Substitutions in an antibody Fv against an RNA-binding protein

The target was an RNA-binding protein, or possibly one domain of it: MRDVPIRDEVIRLGQLLKYSGLVDSGTEAKHVLTEGLVQVNGEPESRRGRQLRAGDVVALKGDDEPVRITPCPT

The starting Fv, with VH and VL each numbered sequentially, was: VH: QVQLVQSGAEVKKPGASVKVSCKASGYSFINSVIHWVRQAPGQGLEWMGYIIVYKDTTKYNEKFRGKATMTSDTSASTAYMELSSLRSDDTAVYYCARISAKYSGLHYWGQGTTVTVSS VL: DIVMTQSPSTLSASVGDRVTITCKASQDIDDFLAWYQQKPGKAPKLLISDATSLVSGVPSRFSGSGSGTEFTLTISSLQPDDFATYFCQQYYSLPFTFGQGTKLEIK

In silico complex, binder last:
């Protein structure tokens, strides 16, 4: 589990995939979401605009290390 | 808040190497993807590649494969780009940059490092 | 590689003018496009992300529109601080590519 802190209250799923380095480009983000390769809190998610908050867990099939969103320390 | 501070200008002879540093300050360096962008004098911007810090994995623009080597040192919160076998057409300003949590464009930029290669 | 073509290459305008800069992609890039402003000796500054999203702190006179292959940056009323070079950039697929730039000069 890799912790990814964010400063804002939310981050969009498509942005998190790029921000955290799970995908390398816009086309890869679309591909993994369209093909059902992304899970949020253990459930499939295909919406690029899904809002994520601290405590949410994102997993990409074929990647061994899920990402957990954490609050930014002050 | 988030800052990228690059090493100073370099003057090199053809055939030499140079290593540019990009020190990050602010939040989570381990979770960073650091991009490198060059700008030759009077020219546009060219994406060179990036390094995914937590994986220690790079993606290069194929034009710069073999020319540029991108590395990072998490203990120093610093990314590096080494240019080898310098030629006069490697003369440029080299930037490091990263996206933010909110914007997919390159939001944070270093101040640039001028590398001059002259005989 | 996706080629990003900007037009015009140079634009002369007066303070108060409405200015439009166009960026054309060689293939469909959805909305994966950013606009940057660059002044001499400075790093580029992100203005617009995802074709239309104004970056926090950028004046509201800047706007972006378009999707797919054709994109525009508009400055509704040009200010003295806006004379600079503007770049578009796609991040749809690797390698990421920039347009050639548009130099906005005072008339």
């Amino acid at each position: 589990m890799r912790d990814v802190p964010i400063r804002d209250e939310v981050i969009r799923l498509g942005q998190l995939l790029k921000y955290s380095g799970l995908v390398d480009s816009g086309t890869e983000a679309k591909h993994v979401l369209t093909e059902g390769l992304v899970q949020v809190n253990g459930e499939p998610e295909s919406r690029r605009g899904r809002q994520l908050r601290a405590g949410d867990v994102v997993a990409l099939k074929g990647d061994d290390e899920p990402v957990r969103i954490t609050p930014c320390p002050t | 808040q988030v800052q990228l501070v690059q090493s100073g200008a370099e003057v090199k002879k053809p055939g030499a190497s140079v290593k540019v540093s990009c020190k990050a300050s602010g939040y989570s360096f381990i979770n960073s993807v650091i991009h490198w962008v060059r700008q030759a004098p009077g020219q546009g911007l060219e994406w060179m590649g990036y390094i995914i810090v937590y994986k220690d994995t790079t993606k290069y623009n194929e034009k710069f494969r073999g020319k540029a080597t991108m590395t990072s040192d998490t203990s120093a919160s610093t990314a590096y780009m080494e240019l080898s076998s310098l030629r006069s057409d490697d003369t440029a300003v080299y930037y490091c940059a990263r996206i933010s949590a909110k914007y997919s464009g390159l939001h944070y930029w270093g101040q640039g490092t001028t590398v001059t290669v002259s005989s | 590689d996706i080629v990003m073509t900007q037009s015009p290459s140079t634009l002369s305008a007066s303070v108060g003018d409405r200015v439009t800069i166009t960026c054309k992609a060689s293939q469909d890039i959805d909305d994966f496009l950013a606009w940057y402003q660059q002044k001499p000796g400075k790093a580029p500054k992100l203005l617009i992300s995802d074709a239309t999203s104004l970056v926090s702190g950028v004046p509201s006179r800047f706007s972006g529109s378009g999707s797919g292959t054709e994109f525009t940056l508009t400055i509704s009323s040009l200010q003295p601080d806006d004379f600079a070079t503007y770049f578009c950039q796609q991040y749809y697929s690797l390698p990421f590519t920039f347009g050639q730039g548009t130099k906005l000069e005072i008339k």

All structures and changes in binding described here were computed, not measured.

The first candidate combined VL D30Q in CDR-L1 with VL Y92N in CDR-L3, and it ranked lower than the starting sequence. VL Asp30 had formed a salt bridge with target Lys30, which neutral glutamine only grazed. VL Asn92 hydrogen-bonded to target Thr27 but gave up the tyrosine's packing there and the backbone bond to target Gly26. Either substitution could have been responsible, and the starting Fv remained the parent sequence.

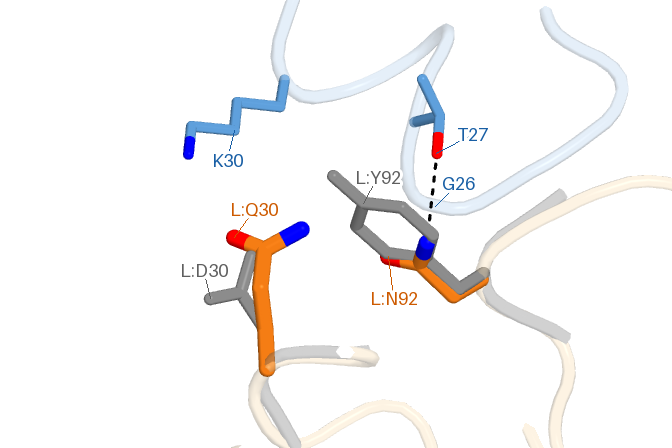
VL D30Q and Y92N are shown with target Gly26, Thr27 and Lys30, with old side chains in gray, new ones in orange and target residues in blue. Here and below, any dashes link polar atoms that lie close in one sampled model; only those that persist from model to model count as bonds in the text.

VH K102L in CDR-H3 left the ranking about level. The lysine had only skimmed target Asp8 and Gln15, while leucine rested against Asp8. A hydrocarbon side chain probably gained little beside an acidic residue, and the lysine stayed.

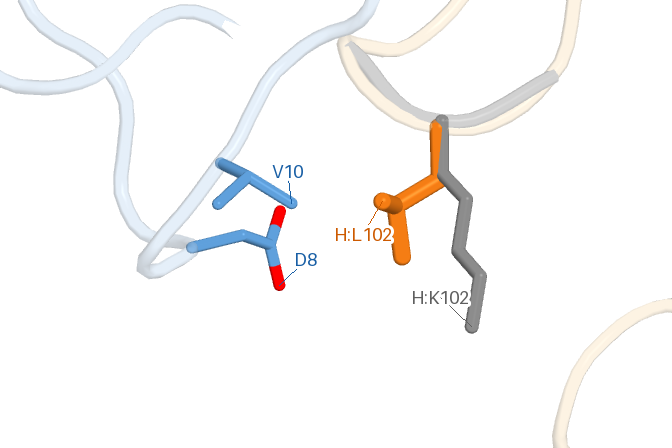
VH K102L is shown with target Asp8 and Val10.

With VH N31G in CDR-H1, the modelled interface deteriorated. The asparagine had engaged a target strand, hydrogen-bonding to Arg2 and the backbone of Asp3 while lying against Arg2 and Val4. Glycine has no side chain to take over these roles and made only glancing contacts, which likely explained the drop. The asparagine was retained.

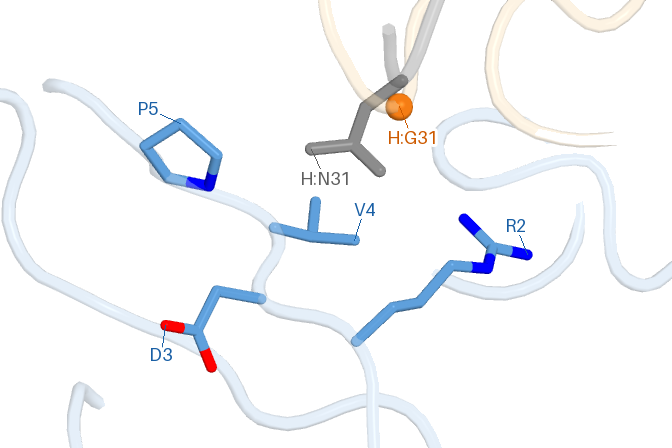
VH N31G is shown beside target Arg2, Asp3, Val4 and Pro5.

VH Y27Q, also in CDR-H1, ranked higher. The tyrosine had scarcely reached target Arg7, whereas glutamine formed a hydrogen bond with Tyr19 on a target helix. A flexible amide can either donate to or accept from a tyrosine hydroxyl, so the gain plausibly came from exchanging an underused ring for a suitable polar partner. This candidate became the parent sequence.

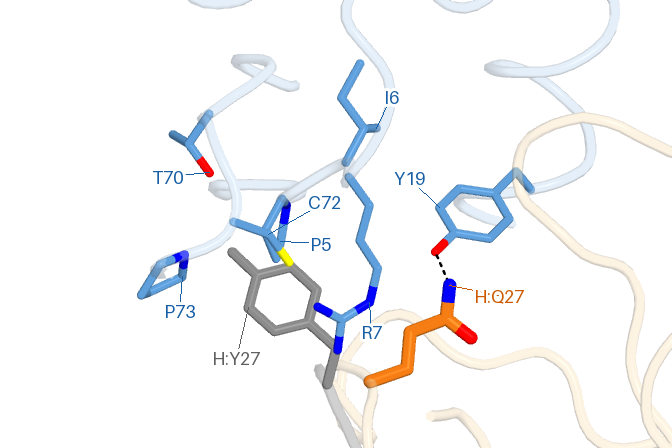
VH Y27Q is shown among target residues including Pro5, Arg7 and Tyr19.

VH S104R in CDR-H3 ranked far lower and was discarded. The serine had hydrogen-bonded to Gln15 and Lys18 on the target helix. No reliable bound arrangement was predicted with arginine, so its contacts could not be read. A long, positive side chain may have been hard to accommodate near target Lys18 and Arg48.

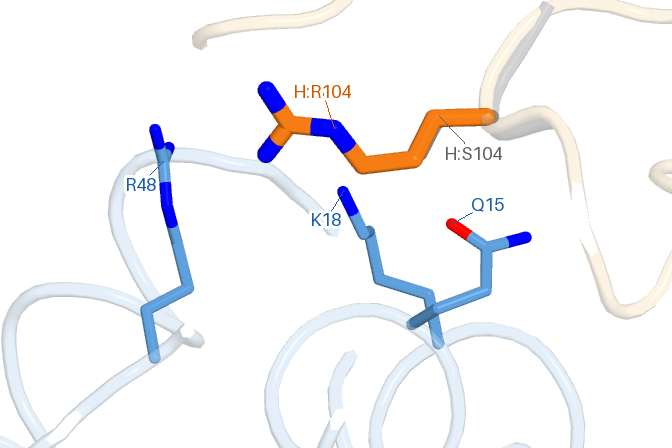
VH S104R is overlaid on the parent's pose, with target Gln15, Lys18 and Arg48.

VL F32Y in CDR-L1 made little difference to the ranking. The phenylalanine had lain against target Gly26 and Arg48. Tyrosine kept only the Gly26 contact, and VL Leu94 lost its packing against target Asp24. The added hydroxyl found no partner but seemed to be tolerated, and the parent sequence was unchanged.

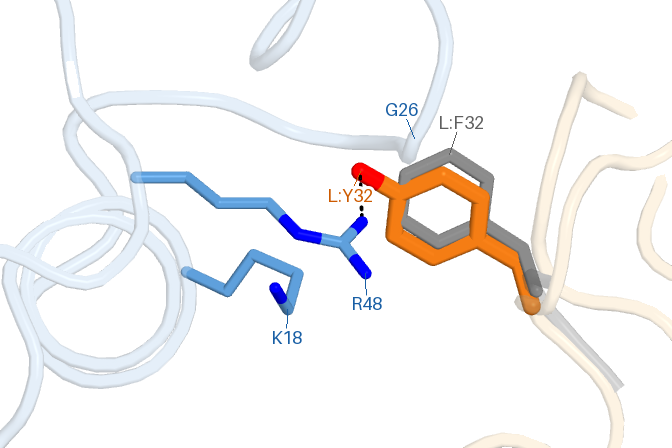
VL F32Y is shown with target Lys18, Gly26 and Arg48.

The next candidate swapped neighbors in CDR-H2 through VH Y54K and K55Y, and it fell far below the parent sequence. VH Tyr54 had hydrogen-bonded to target Arg2 and packed against Arg2 and Gly21, while VH Lys55 had lightly touched target Gly21 and Asp63. The variant could not be placed on the target with confidence. Losing the ring and bringing a positive charge toward target Arg2 was a plausible cause, though the substitutions were not separated. Neither was kept.

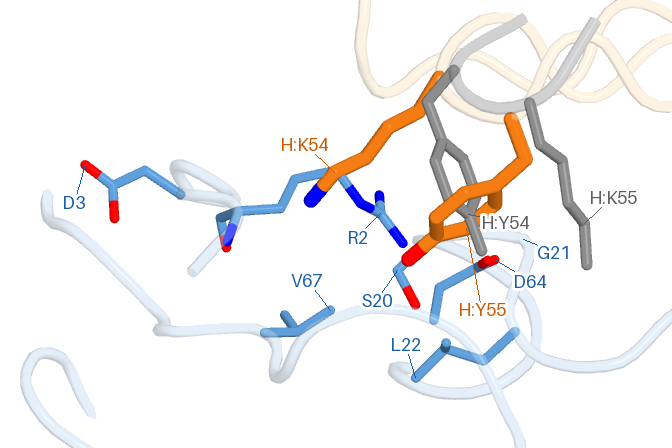
VH Y54K and K55Y are overlaid on the parent's pose, near target residues including Arg2, Gly21 and Asp64.

VH G26N in CDR-H1 ranked about the same as the parent sequence and was not adopted. The glycine backbone had hydrogen-bonded to target Arg7, whereas asparagine made no lasting contact with the target. That bond therefore appeared to contribute little.

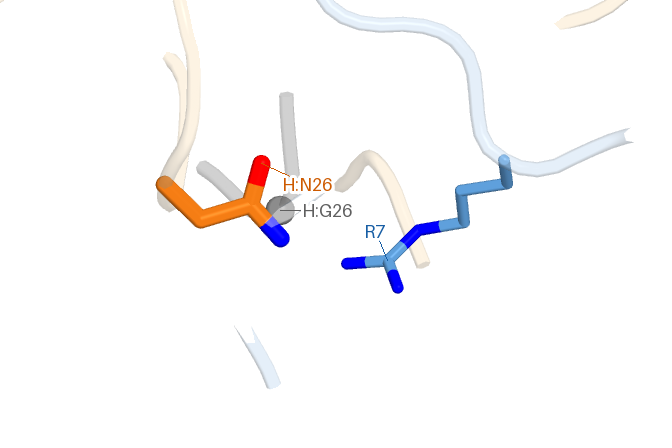
VH G26N is shown with target Arg7.

When VH S100V in CDR-H3 was paired with VL F32Q in CDR-L1, the modelled interface deteriorated sharply. VH Val100 lost the serine's backbone hydrogen bond to target Gln15 and merely brushed Tyr19. VL Gln32 exchanged the ring's packing against target Gly26 and Arg48 for a hydrogen bond to Lys18, and VH Ile99 lost its contact with that lysine. New packing elsewhere, against target Ile6 and Gly26, evidently did not compensate. The cost could not be assigned to either substitution alone, and both were dropped.

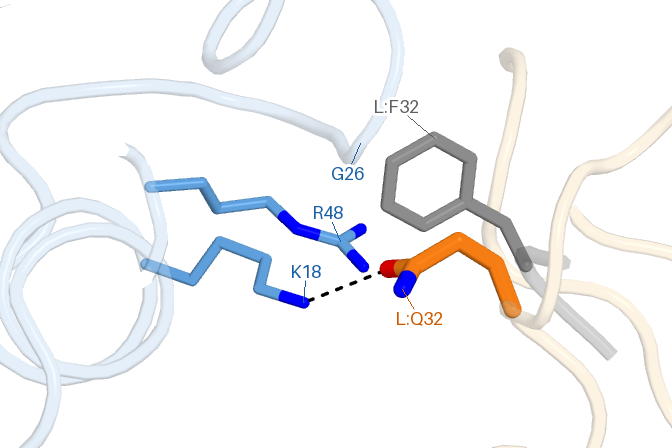
VL F32Q is shown with target Lys18, Gly26 and Arg48.

On its own, VH Y54I in CDR-H2 ranked far lower. Isoleucine still leaned on target Arg2, but the tyrosine's hydrogen bond to Arg2 and its contact with Gly21 were gone. A salt bridge gained between VH Lys55 and target Asp63 did not rescue the candidate. Hydrophobic bulk alone thus seemed a poor replacement for a flat ring with a polar tip, and the tyrosine stayed.

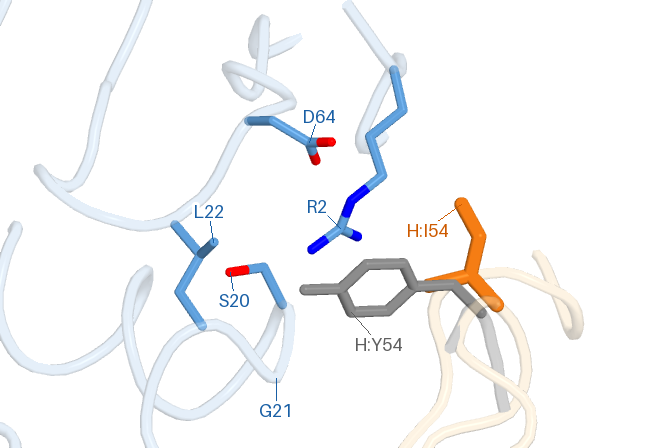
VH Y54I is shown with target residues including Arg2, Ser20 and Gly21.

VH S100W in CDR-H3 caused a large deterioration in the modelled interface. Tryptophan packed against target Asp8 and hydrogen-bonded to it, but VH positions 100, 103 and 104 lost hydrogen bonds to target Gln15, while VH Lys102 gained one through its backbone. The bulky ring probably rearranged a loop that had fitted the helix better with serine, so the added contacts brought no net benefit. The serine was kept.

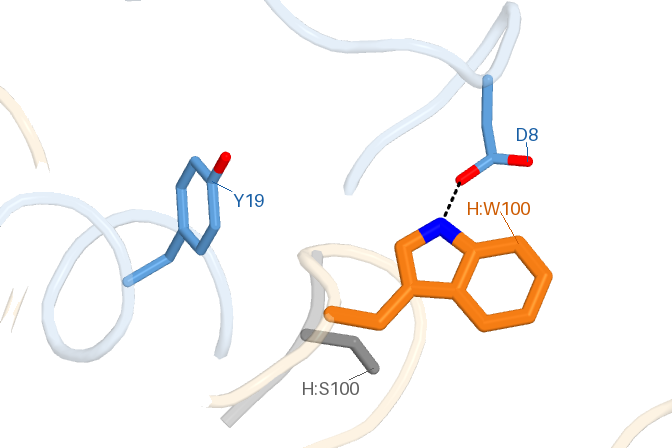
VH S100W is shown with target Asp8 and Tyr19.

The candidate carrying VH N31K in CDR-H1 ranked far below the parent sequence and was set aside. The asparagine had bonded to target Arg2 and the Asp3 backbone and touched Val4, while the lysine variant gave no dependable model of the complex. Lysine cannot both donate and accept hydrogen bonds as an amide does, and Arg2 may have repelled it. Together with the glycine result, this suggested a need for a short, neutral, polar side chain.

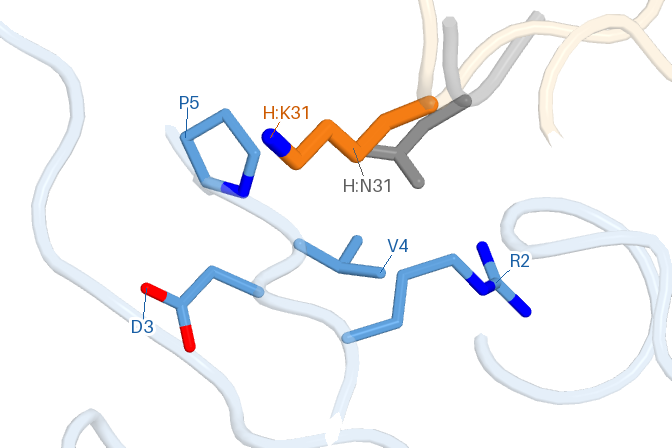
VH N31K is shown beside target Arg2, Asp3, Val4 and Pro5.

With VL Y91E and Y92H together in CDR-L3, the modelled interface improved. VL Glu91 preserved the backbone bond to target Gly26. VL His92 kept the backbone bond and packing at target Thr27, and bonded to Ser25 in place of Gly26. Elsewhere, VH Tyr50 gained a hydrogen bond to target Asp24, and VH Ser104 lost its bonds to target Gln15 and Lys18. Glutamate may have suited the positive charge of nearby Lys18, but no salt bridge appeared, and the contacts did not clearly explain the gain. Both substitutions entered the parent sequence.

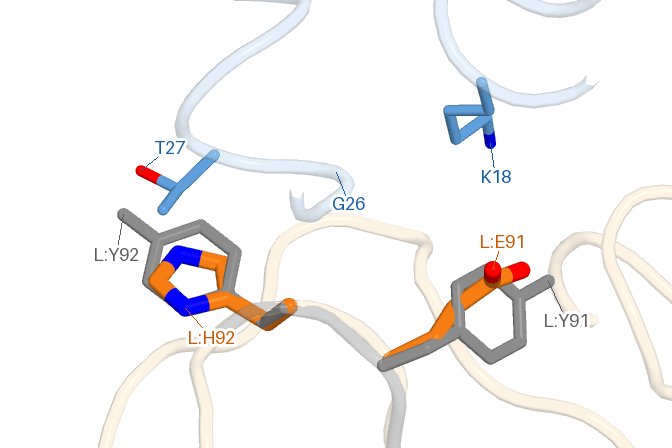
VL Y91E and Y92H are shown with target Lys18, Gly26 and Thr27.

Combining VH Y50R in CDR-H2 with VH Y103Q in CDR-H3 left the ranking essentially unchanged. VH Arg50 replaced the tyrosine's hydrogen bonds and packing at target Asp24 with a salt bridge, perhaps an even trade. VH Gln103 retained the backbone bond to target Gln15, which apparently did not depend on the ring, and VH Ser104 bonded to Gln15 again. The pair was not carried forward.

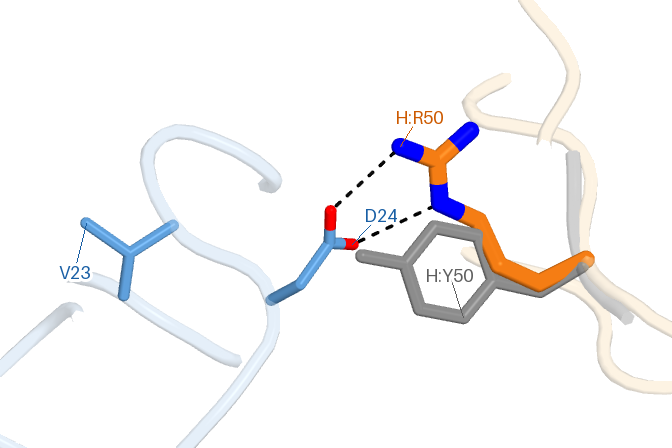
VH Y50R is shown with target Val23 and Asp24.

VH H107D in CDR-H3, together with VL H92L in CDR-L3, ranked lower. Neither residue at VH position 107 made steady contact with the target. VL Leu92 packed against target Gly26 and Thr27 and bonded to their backbones, but lost the bond to Ser25. Meanwhile VH Tyr50, VH Lys59 and VL Leu94 each lost an interaction with target Asp24. Those losses may have outweighed the gains, though either substitution could have caused them, and the parent sequence stood.

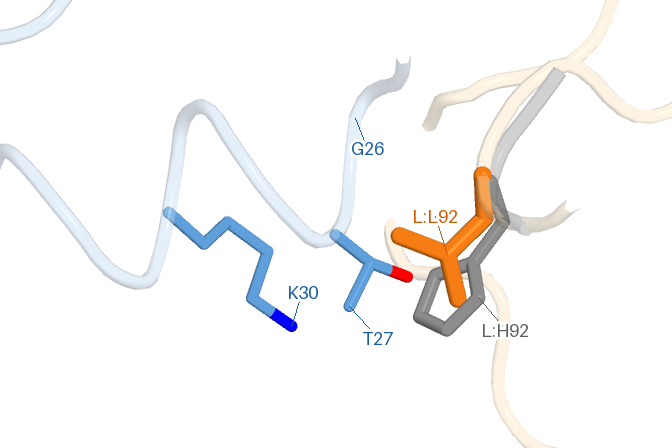
VL H92L is shown with target Gly26, Thr27 and Lys30.

Another candidate carried VH S28F in CDR-H1 and VH A101L in CDR-H3, and its modelled interface deteriorated. Both larger side chains reached further: VH Phe28 touched target Pro73 as well as Pro5, and VH Leu101 touched target Ile6 and Ile11 as well as Tyr19. However, VH Gly26, Gln27 and Asn31 lost their respective contacts with target Arg7, Tyr19 and Val4. Extra bulk at one or both sites seemed to have displaced CDR-H1, and neither substitution was kept.

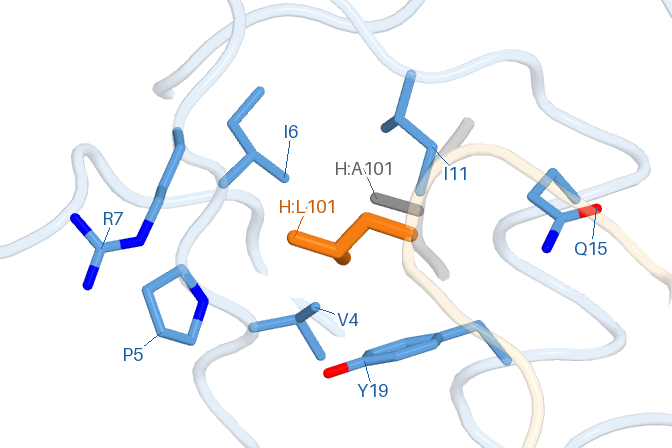
VH A101L is shown among target residues including Ile6, Ile11 and Tyr19.

VH I52F in CDR-H2 ranked higher and was kept. Isoleucine had contacted target Gly21, while phenylalanine covered both Ser20 and Gly21 at the end of the helix. Next to it, VH Tyr54 gained packing and a hydrogen bond with target Glu65 while losing a bond to Asp63, which now formed a salt bridge with VH Lys55. VH Asn31 lost its packing against target Arg2, and VH Tyr50 its bond to the target Asp24 backbone. Small target residues leave their backbone accessible, and the broad ring probably fitted that surface better.

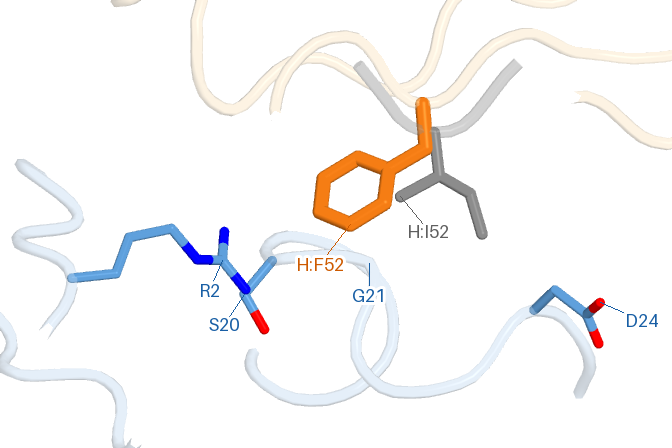
VH I52F is shown with target Arg2, Ser20, Gly21 and Asp24.

The best design carried VH Y27Q and I52F with VL Y91E and Y92H. It ranked far higher than the starting Fv, and its interface was predicted with confidence. Its sequence was: VH: QVQLVQSGAEVKKPGASVKVSCKASGQSFINSVIHWVRQAPGQGLEWMGYIFVYKDTTKYNEKFRGKATMTSDTSASTAYMELSSLRSDDTAVYYCARISAKYSGLHYWGQGTTVTVSS VL: DIVMTQSPSTLSASVGDRVTITCKASQDIDDFLAWYQQKPGKAPKLLISDATSLVSGVPSRFSGSGSGTEFTLTISSLQPDDFATYFCQQEHSLPFTFGQGTKLEIK

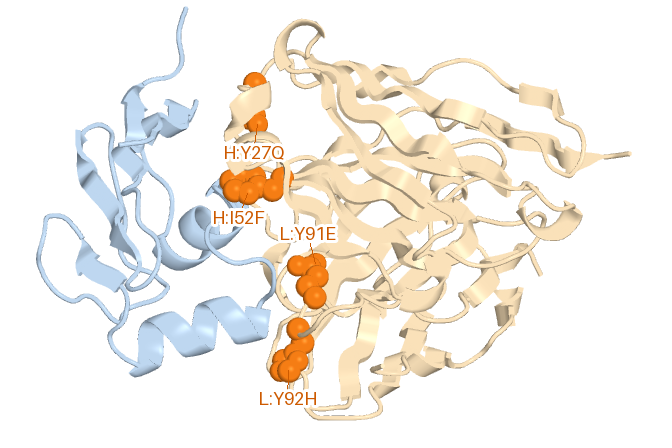
The whole final complex is shown with the target in pale blue, the Fv in pale orange and the side chains that differ from the start as orange spheres.

Overall, the predictions favored neutral amides in CDR-H1, with VH Gln27 bonding to target Tyr19 and VH Asn31 engaging the target strand from Arg2 to Val4. In CDR-H2 they favored aromatic rings, with VH Phe52 over target Ser20 and Gly21 and VH Tyr54 against target Arg2 and Glu65. Along the target helix bearing Gln15, Lys18 and Tyr19, they favored serines at VH positions 100 and 104, with VH Ile99 and Ala101 supplying the packing. VL Glu91 and His92, supported only as a pair, held target Ser25 to Thr27 largely through backbone bonds, beside an aromatic ring at VL position 32. Complementary charges completed the modelled interface: VH Lys55 and Lys59 met target Asp63 and Asp24, VL Asp30 met target Lys30, and VL Asp31 and Asp50 met target Arg48, although none of these binder residues was changed alone.

The predictions disfavored new positive charges near target Arg2 or Lys18, bulky residues in place of the CDR-H3 serines, and removal of the VH Asn31 amide or the VH Tyr54 ring. They also tended to disfavor extra packing when it came at the expense of the polar contacts around target Gln15, Tyr19 or Asp24.